# Mutating an antibody Fv against KaiA

An arginine on a helix of KaiA, the circadian clock protein of the cyanobacterium Cylindrospermopsis, meets a pair of aspartates and a phenylalanine in the starting antibody. Nearby, another helix offers hydrophobic side chains interspersed with glutamine and glutamate. All structures and binding outcomes described here come from computation, not experiment.

Target sequence: MTDGERQELLKKLKLDYGRILLNYFSVDQNLKTTIDQFISTLFCANIPVPQVIEIHMELIDEFSKQLKLEGRSDETLLDYRLTLIDVLANLCEVYRCSTSRIT

Starting Fv: VH: EVQLVQSGAEVKKPGDSLKISCKGSGYTFTDYYIGWVRQKPGKGLEWMGIIDPDFSTARYSPSSLGQVSISVDKSISTAYLQWSSLKASDTAMYYCARIRLKVGGSLSSPERDYWGQGTLVTVSS VL: QSVLTQPPSVSAAPGQKVTISCSGSNSLIEDNDVSWYQQLPETAPKLLIYENNKRPSGIPDRFSGSKSGTSATLGITGLQTGDEADYYCGTFLIFIQRIVFGTGTKVTVL

The predicted pose of the binder on its target:
């Protein structure tokens, strides 16, 4: 994968994760397929796990700035740690299953 | 060719219900948000709400919240703006727009924007 | 309060330059990309400038955008009678999914 291809993939991952964040606490919408596709992309492209955390923190910082523009508290953004945990847990499960099949 | 085609002009009375439509064609409907923008006679542009067609999740301006409903039917690539009880102050031109977002607050795709032609709604007794 | 303020009107003779300012509260302009829209009489808005200073395909280079601090500016050089329209700045607040439009500026060609 070229540097250009990797940068385009990272842009797409930021968009996809951003949409997961925007919809995570939305009423009854099923995100499972979207999260599974996101996890598959991370796993298949061998994206370093710390980079997922960097994407999360970048987006949360941007969201905090927007809330402050409207004079709103940003403490609800702490709830999005649940989204990061969900993604990381599912990614770990994919790695666990992959390692188990080797043996 | 990308197009957003809106339903025709409406003349209504206060208290009437109304549902206007915005049909997208020439692109993958679920890849872009649809926003609704109102323009009252002689006034500027005012956003009303935006919807993610893939998840069917809508966000509303404070003045629109509880006053209108935004929905989609992705099987026919159509977004809707709906009132249960119109008021005379709802008289306006209503536009739909396709919105592609960059992470970091960019409003549009780098190449073009696409707007519907507008739906004039007149509410008078 | 998220408000983008523009002068209500500007005017100039054909061939001249006009500039339109767009100012916002702290961070609104500074932290977000600014777009500019042209609305010709009786038509839908049309994107002129995105990402502060970039032109979509088909927009002539006599339209220009710039941003400094809490203010953005649209410049129109070589003013033509067809440029007589309303012009709006705008930003998009991605998390709260809110489009913030400027108050609008009517450009009159004398």
């Amino acid at each position: 994968m070229t540097d250009g291809e990797r940068q385009e993939l990272l842009k797409k991952l930021k968009l996809d994760y951003g949409r997961i964040l925007l919809n995570y606490f939305s009423v009854d919408q099923n995100l499972k397929t979207t999260i599974d596709q996101f996890i598959s992309t991370l796993f298949c492209a061998n994206i370093p796990v710390p980079q997922v955390i960097e994407i999360h923190m970048e987006l949360i910082d941007e969201f905090s700035k927007q809330l402050k523009l409207e004079g709103r508290s940003d403490e609800t953004l702490l709830d999005y740690r649940l989204t990061l945990i969900d993604v990381l847990a599912n990614l770990c499960e994919v790695y666990r299953c992959s390692t188990s099949r080797i043996t | 060719e990308v197009q957003l085609v809106q339903s025709g002009a409406e003349v209504k009375k206060p208290g009437d219900s109304l549902k206007i439509s915005c049909k997208g064609s020439g692109y993958t409907f679920t890849d872009y948000y649809i926003g609704w923008v109102r323009q009252k006679p002689g006034k500027g542009l005012e956003w009303m709400g935006i919807i993610d067609p893939d998840f069917s999740t809508a966000r509303y301006s404070p003045s629109s919240l509880g006053q209108v409903s935004i929905s989609v039917d992705k099987s026919i690539s159509t977004a809707y703006l709906q009132w249960s009880s119109l008021k005379a102050s709802d008289t306006a031109m209503y536009y739909c727009a396709r919105i592609r977002l960059k992470v970091g607050g960019s409003l549009s795709s780098p190449e073009r924007d696409y707007w519907g032609q507008g739906t004039l709604v007149t509410v008078s007794s | 309060q998220s408000v983008l303020t523009q002068p209500p009107s500007v005017s100039a003779a054909p061939g001249q330059k006009v500039t339109i300012s767009c100012s916002g509260s702290n961070s609104l302009i500074e932290d977000n990309d600014v777009s500019w829209y042209q609305q010709l009489p009786e038509t839908a808005p049309k994107l002129l400038i995105y990402e502060n200073n970039k032109r979509p395909s088909g927009i002539p280079d006599r339209f220009s955008g710039s941003k400094s601090g809490t203010s953005a500016t649209l410049g129109i050089t070589g003013l033509q009678t067809g440029d007589e329209a309303d012009y709006y700045c705008g930003t998009f607040l991605i998390f709260i999914q809110r489009i913030v439009f400027g108050t609008g500026t009517k450009v009159t060609v004398l």

Binder residues carry VH or VL and are numbered sequentially along each chain; unprefixed residues belong to KaiA. Initially, CDR-H2 engages that arginine, R19, and nearby N23, while CDR-L3 lies against F63, Q66, L67 and E70. Each design mutates the incumbent, the best design so far, and is compared with it.

## VH T57L + VL L93F

VH T57 hydrogen-bonds to N23, and VL L93 rests against Q66. The pair of mutations is predicted to be very harmful, leaving no reliable pose. Leucine cannot supply threonine's hydroxyl, and phenylalanine may crowd Q66.

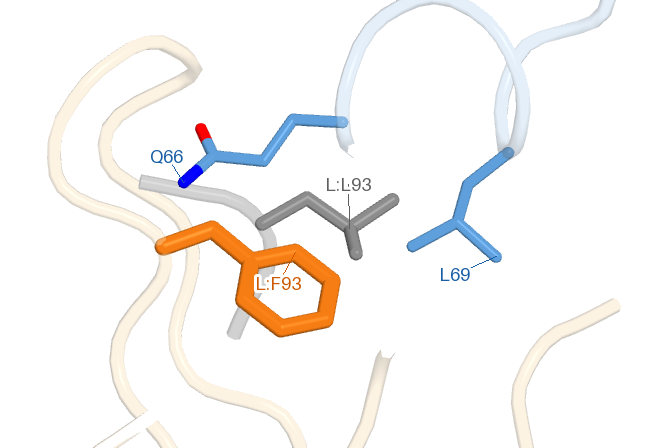
VL L93F beside Q66 and L69, with the old side chain gray, the new one orange and target residues blue. Only one of the repeated predictions is pictured each time, with dashes for its possible hydrogen bonds; the text counts only contacts that most of the models share.

## VH D52P + VL F95Y

VH D52 forms a salt bridge with R19. VL F95 lies among L22, F63, L67, L77 and Y80, with its backbone bonded to Q66. These mutations are predicted to be harmless but bring no gain, so the incumbent stays. In a shifted pose, proline has no lasting contact, while tyrosine packs against L59, E62, F63 and Q66. Its new hydrogen bond to E62 may offset the lost salt bridge.

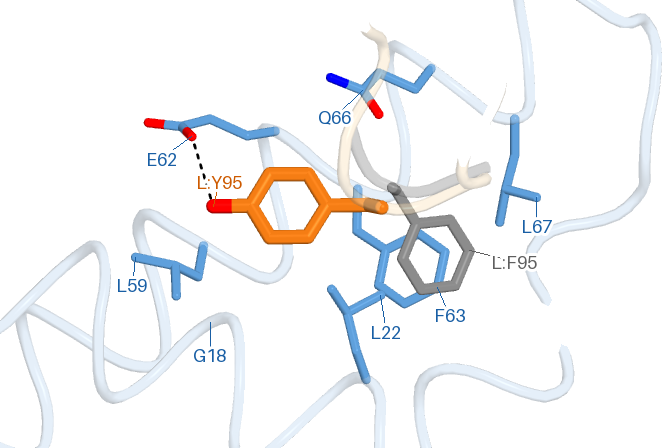
VL F95Y among L22, L59, E62, F63 and Q66.

## VH D54E + VL F95Q

VH D54 also pairs with R19, and VL F95 fills the hydrophobic patch around F63. The change is predicted to be harmful, and the pose becomes uncertain. Since glutamate keeps the charge, losing the aromatic ring is the likelier cause.

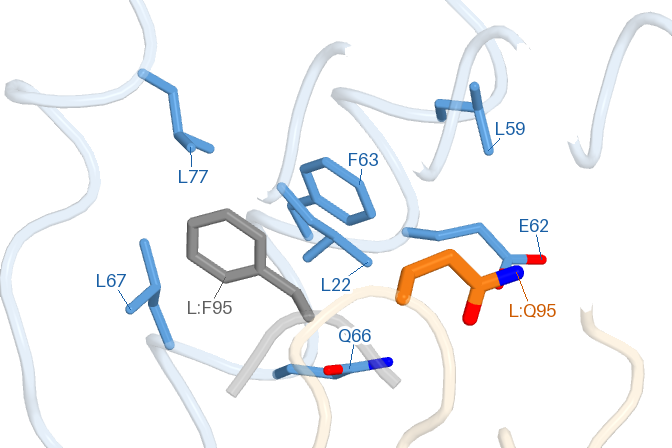
VL F95Q, laid onto the incumbent's pose, near L22, F63 and L67.

## VH T30V + VL F95V

VH T30 only grazes R19, whereas VL F95 packs broadly around F63. This combination is also predicted to be harmful, with no dependable pose. Valine is hydrophobic, but perhaps too short to span the patch.

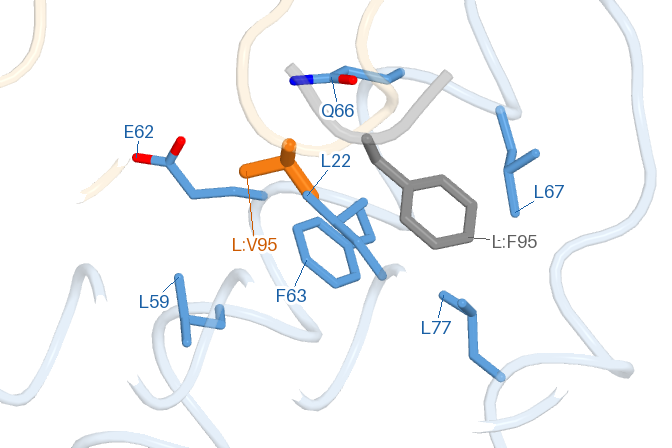
VL F95V, laid onto the incumbent's pose, near L22, F63 and L67.

## VH D52S + D54W + V103A + VL L93Q

Both VH aspartates pair with R19, VH V103 contacts K14, L15 and L59, and VL L93 meets Q66. Replacing them together is predicted to be strongly harmful. No convincing pose emerges, plausibly because R19 loses both acidic partners while hydrophobic contact shrinks elsewhere.

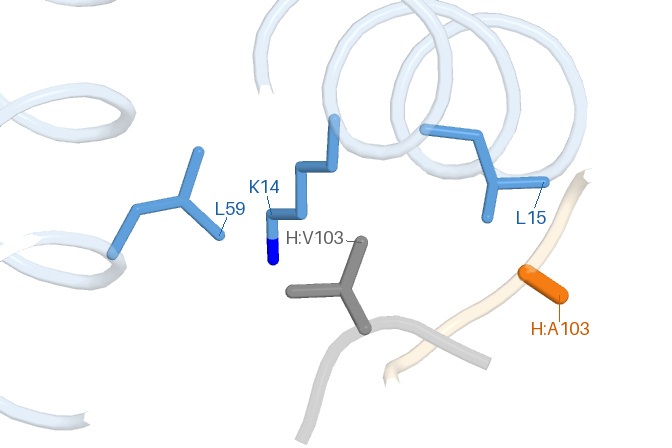
VH V103A, laid onto the incumbent's pose, near K14, L15 and L59.

## VH V103Q + VL S27Y

VH V103 sits against K14, L15 and L59, and VL S27 brushes L69. The predicted effect is neutral, and the incumbent stands. The pose moves: glutamine hydrogen-bonds to R19, tyrosine finds no stable partner, and VL F95 exchanges L22, L67 and L77 for L59 and E62. Gains and losses apparently balance.

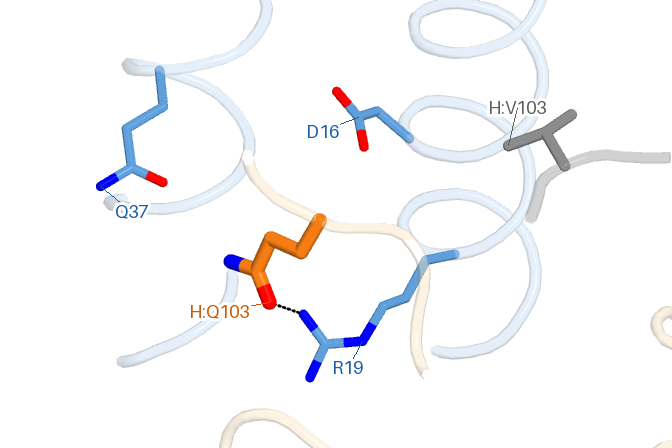
VH V103Q near D16, R19 and Q37, with the old binder laid onto the new pose.

## VH F55D + T57A + V103M + VL I96E

VH F55 covers R19, N23, Q29, L31 and T34; VH T57 bonds to N23; and VH V103 contacts K14, L15 and L59. VL I96 packs against L67 and E70 and bonds to Q66 through its backbone. The set is predicted to be very harmful, and the pose is unresolved. Acids replacing hydrophobic contacts are likely culprits, especially beside the negative E70.

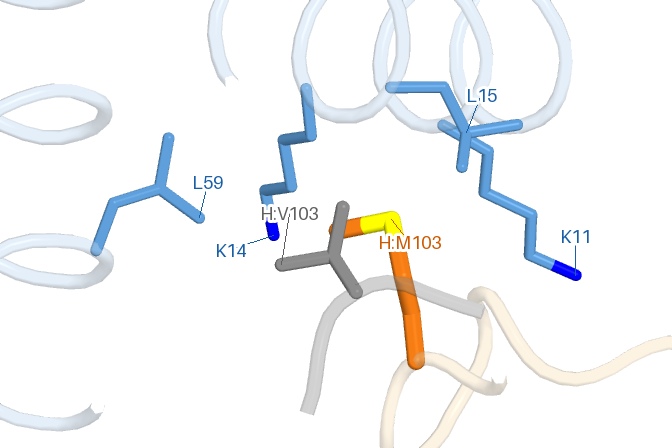
VH V103M, laid onto the incumbent's pose, near K14, L15 and L59.

## VH D54L + VL I96Y

VH D54 is salt-bridged to R19, and VL I96 contacts Q66, L67 and E70. This design is predicted to be very helpful and becomes the incumbent. Leucine packs against R19 and N30, with a backbone hydrogen bond to N30, and tyrosine lies against Q66 and E70. VH T30 gains a backbone bond to R19, although VL F95 loses L22, L77 and Y80. With VH D52 still supplying charge, R19 may benefit more from nonpolar cover than from a second acid, but neither mutation is tested alone.

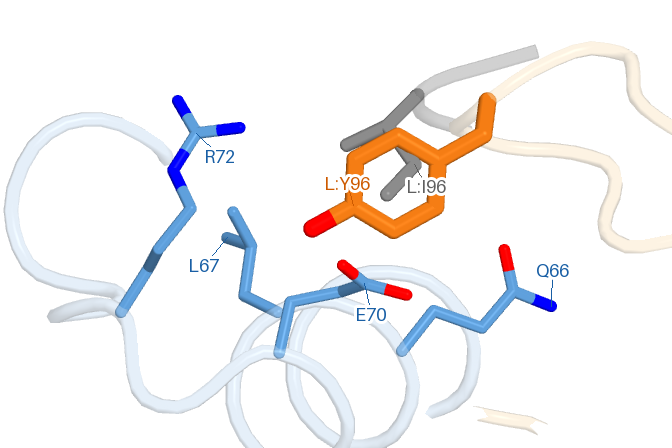
VL I96Y beside Q66, L67, E70 and R72.

## VH D52E + K102L + VL I94P + Y96I

VH D52 pairs with R19, and VH K102 grazes D16. VL I94 contacts F63 and bonds to Q66 through its backbone, while VL Y96 rests on Q66 and E70. The mutations are predicted to be harmless, without displacing the incumbent. In a shifted pose, glutamate keeps the salt bridge and bonds to N23, leucine skims L15, and isoleucine contacts F63, Q66, L67 and E70. Proline, which lacks a backbone NH, loses the Q66 bond, perhaps cancelling gains elsewhere.

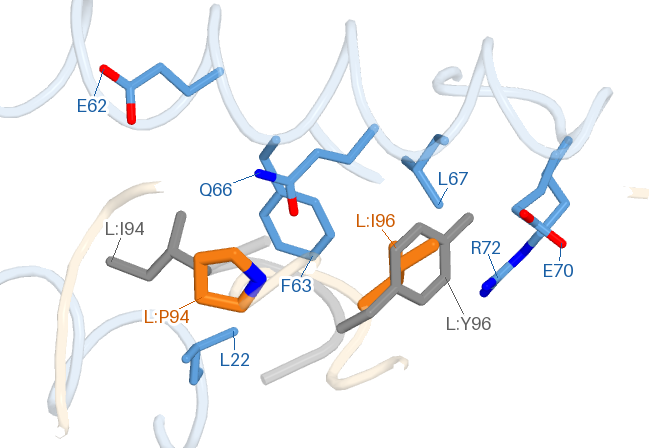
VL Y96I and VL I94P near F63, Q66, L67 and E70.

## VL F95T + Y96N

Between them, VL F95 and VL Y96 cover F63, Q66, L67 and E70. The substitutions are predicted to be severely harmful. Threonine reaches E62 and F63 but loses the backbone bond to Q66, which asparagine scarcely touches. Small polar side chains probably leave too much of this helix uncovered.

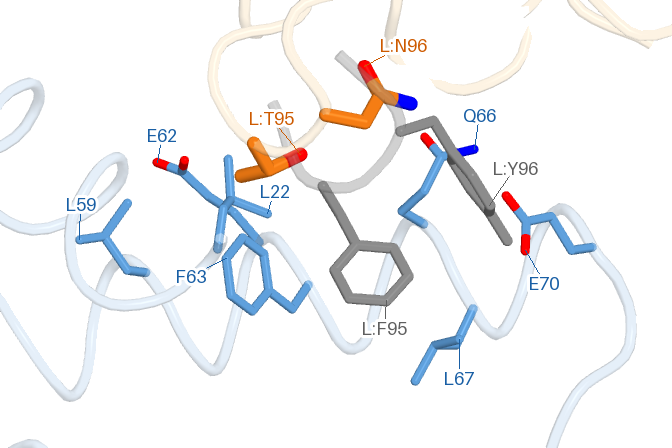
VL F95T and VL Y96N facing E62, F63, Q66 and L67.

## VH L101K + VL Y96F

VH L101 lightly touches R19, and VL Y96 lies against Q66 and E70. A strongly harmful effect is predicted. Lysine brings a positive charge close to R19, and the pose shifts: phenylalanine contacts E62, F63 and Q66, while VH T30, VH L54 and VH F55 lose their hold on R19. Repulsion is a plausible cause, though the lost hydroxyl is not tested separately.

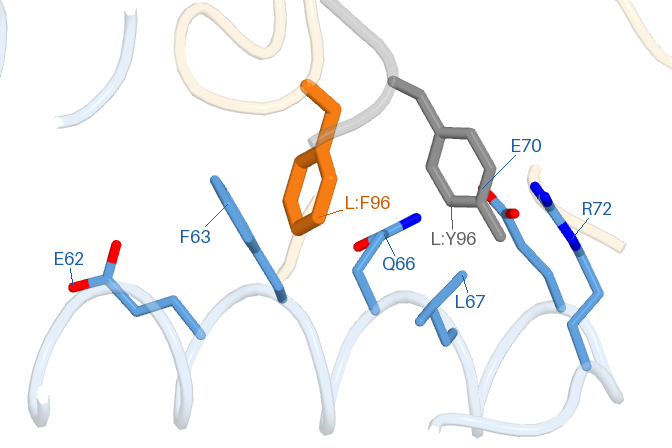
VL Y96F near E62, F63, Q66 and E70.

## VH L101Q + L107S

VH L101 grazes R19, and VH L107 packs against L9. The pair is predicted to be very harmful. Neither new residue keeps a steady contact, and the pose moves, taking VL I94 and VL F95 toward L15. The contact with L9 may have helped position the Fv.

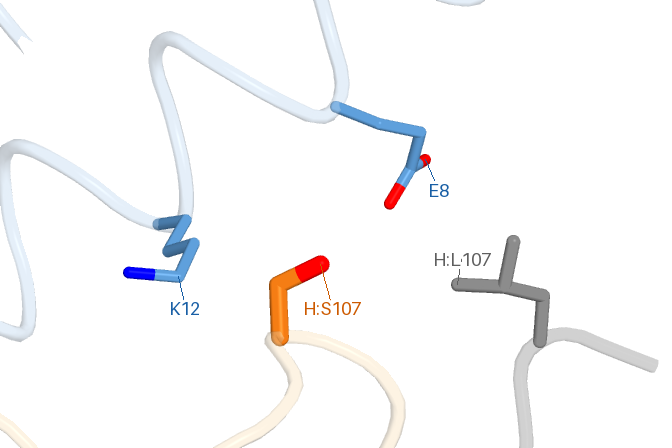
VH L107S near E8 and K12, with the old binder laid onto the new pose.

## VH L101Q + L107R

The same leucines, beside R19 and L9, now become glutamine and arginine. This too is predicted to be harmful, though less so. Again the pose shifts and neither residue engages the target steadily. The contacts do not explain why arginine costs less than serine.

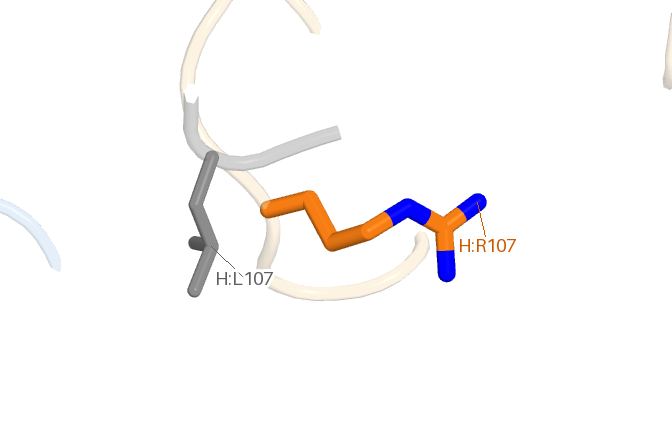
VH L107R, with the old binder laid onto the new pose and no target residue close enough to draw.

## VH D52K + F55K + R59K + VL L28F

VH D52 pairs with R19, VH F55 spreads from R19 to L31 and T34, VH R59 bonds to the L22 backbone, and VL L28 brushes L69. The design is predicted to be highly harmful and has no trustworthy pose. Lysines replacing the acid and the ring probably repel R19.

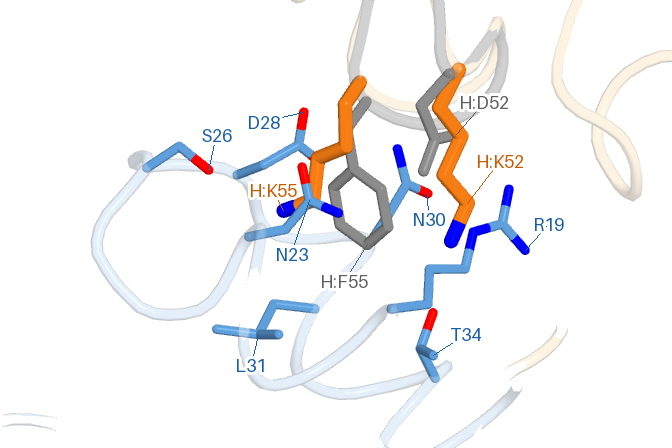
VH F55K and VH D52K, laid onto the incumbent's pose, near R19, N23 and L31.

## VH K102L + VL Y96I

VH K102 makes slight contact with D16, and VL Y96 packs against Q66 and E70. These mutations are predicted to be helpful, giving a new incumbent. Leucine packs against R19, and the restored isoleucine contacts Q66, L67 and E70, with a backbone bond to Q66. VL F95 regains L22, although VH L54 and VH R59 lose their bonds to N30 and L22. More nonpolar cover for R19 may explain the gain. The same pair was neutral alongside VH D52E + VL I94P, suggesting that those mutations together cost something.

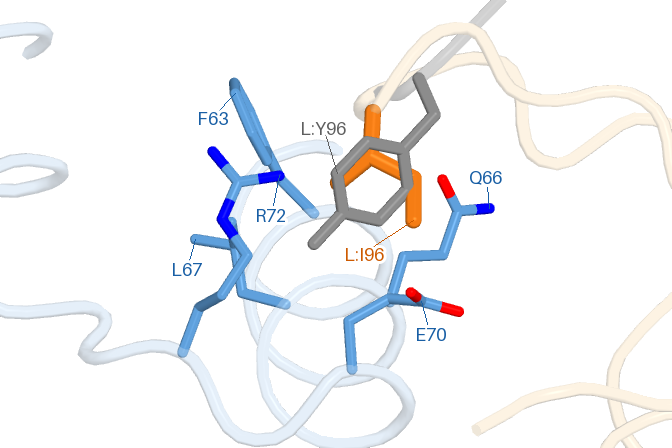
VL Y96I beside F63, Q66, L67 and E70.

## VH A58K + L101Q + VL N32Y + R98K

VH A58 has no regular partner, VH L101 skims L15, VL N32 just reaches Q66 and L69, and VL R98 is salt-bridged to E70. The combination is predicted to be helpful and takes over as incumbent. Tyrosine hydrogen-bonds to E62 and packs against E62, Q66 and L69. VL K98 preserves the salt bridge, VL S2 gains a backbone bond to E70, and the VH contacts change little. The tyrosine is the likeliest contributor, though it is not isolated. VH L101Q is evidently tolerable here, which casts suspicion on the earlier VH L107 mutations.

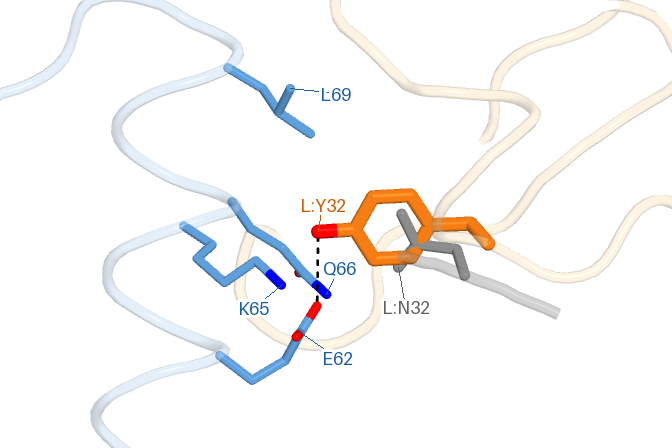
VL N32Y beside E62, K65, Q66 and L69.

## VH L102D + G105K + VL Y32L + I96V

VH L102 covers R19, and VH G105 grazes K12. VL Y32 engages E62, Q66 and L69, and VL I96 spans Q66, L67 and E70. The prediction is that the set is harmful. Aspartate lands near the like-charged D16, lysine finds no partner, and VH G104 loses its backbone bond to D16. Leucine hardly reaches Q66, and valine loses E70 and the Q66 bond. Repulsion and thinner packing may both contribute.

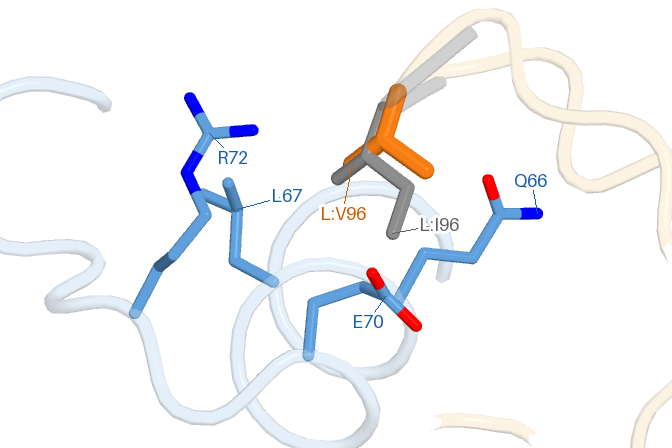
VL I96V beside Q66, L67, E70 and R72.

## VH L54T + F55W + R59E + R112Y

VH L54 packs against R19 and N30, and VH F55 against these plus N23, D28, L31 and T34. VH R59 sits near the like-charged R72, while VH R112 has no steady contact. These mutations are predicted to be harmful. Threonine hydrogen-bonds to R19, but neither it nor tryptophan packs against N30, and tryptophan also loses D28. Glutamate only brushes R72, and tyrosine stays unengaged. Lost packing probably outweighs the relief of repulsion.

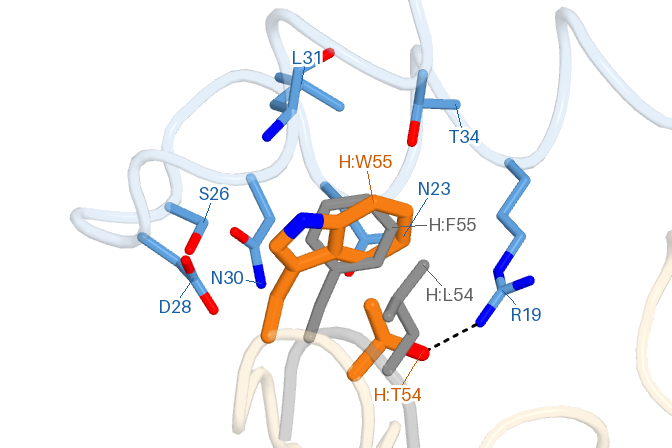
VH F55W and VH L54T near R19, N23, D28 and N30.

## What KaiA wants from a binder

The best design carries VH D54L + A58K + L101Q + K102L + VL N32Y + R98K, with VL I96 restored. It is predicted to be far better than the start, and its interface is modelled with confidence.

Final Fv: VH: EVQLVQSGAEVKKPGDSLKISCKGSGYTFTDYYIGWVRQKPGKGLEWMGIIDPLFSTKRYSPSSLGQVSISVDKSISTAYLQWSSLKASDTAMYYCARIRQLVGGSLSSPERDYWGQGTLVTVSS VL: QSVLTQPPSVSAAPGQKVTISCSGSNSLIEDYDVSWYQQLPETAPKLLIYENNKRPSGIPDRFSGSKSGTSATLGITGLQTGDEADYYCGTFLIFIQKIVFGTGTKVTVL

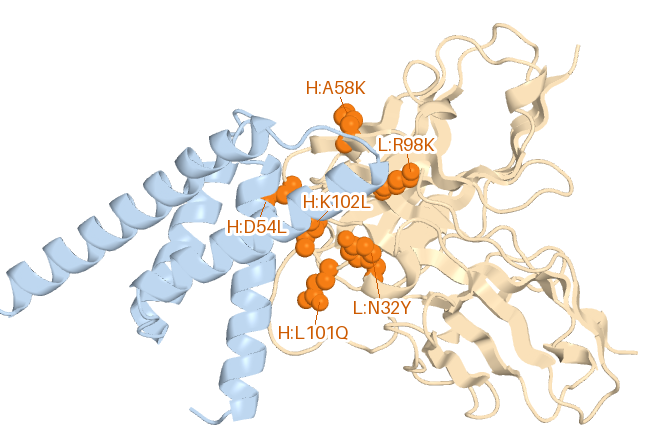
The final complex, with KaiA pale blue, the binder pale orange and side chains that differ from the start as orange spheres.

Around R19, the predictions favor one acid, VH D52, with nonpolar cover from VH L54, VH F55 and VH L102. VH T57 supplies a hydrogen bond to N23, and the VH G104 backbone bonds to K12 and D16.

Along the helix from E62 to E70, they favor an aromatic residue at VL 95, a sizeable hydrophobic residue such as isoleucine at VL 96, and CDR-L3 backbone bonds to Q66. Tyrosine at VL 32 suits E62, and a positive charge at VL 98 suits E70.

They disfavor lysine near R19, acids near D16 or E70, small or polar replacements at VL 95 and VL 96, and polar replacements for VH L107. Because mutations always came in groups, each preference remains an inference.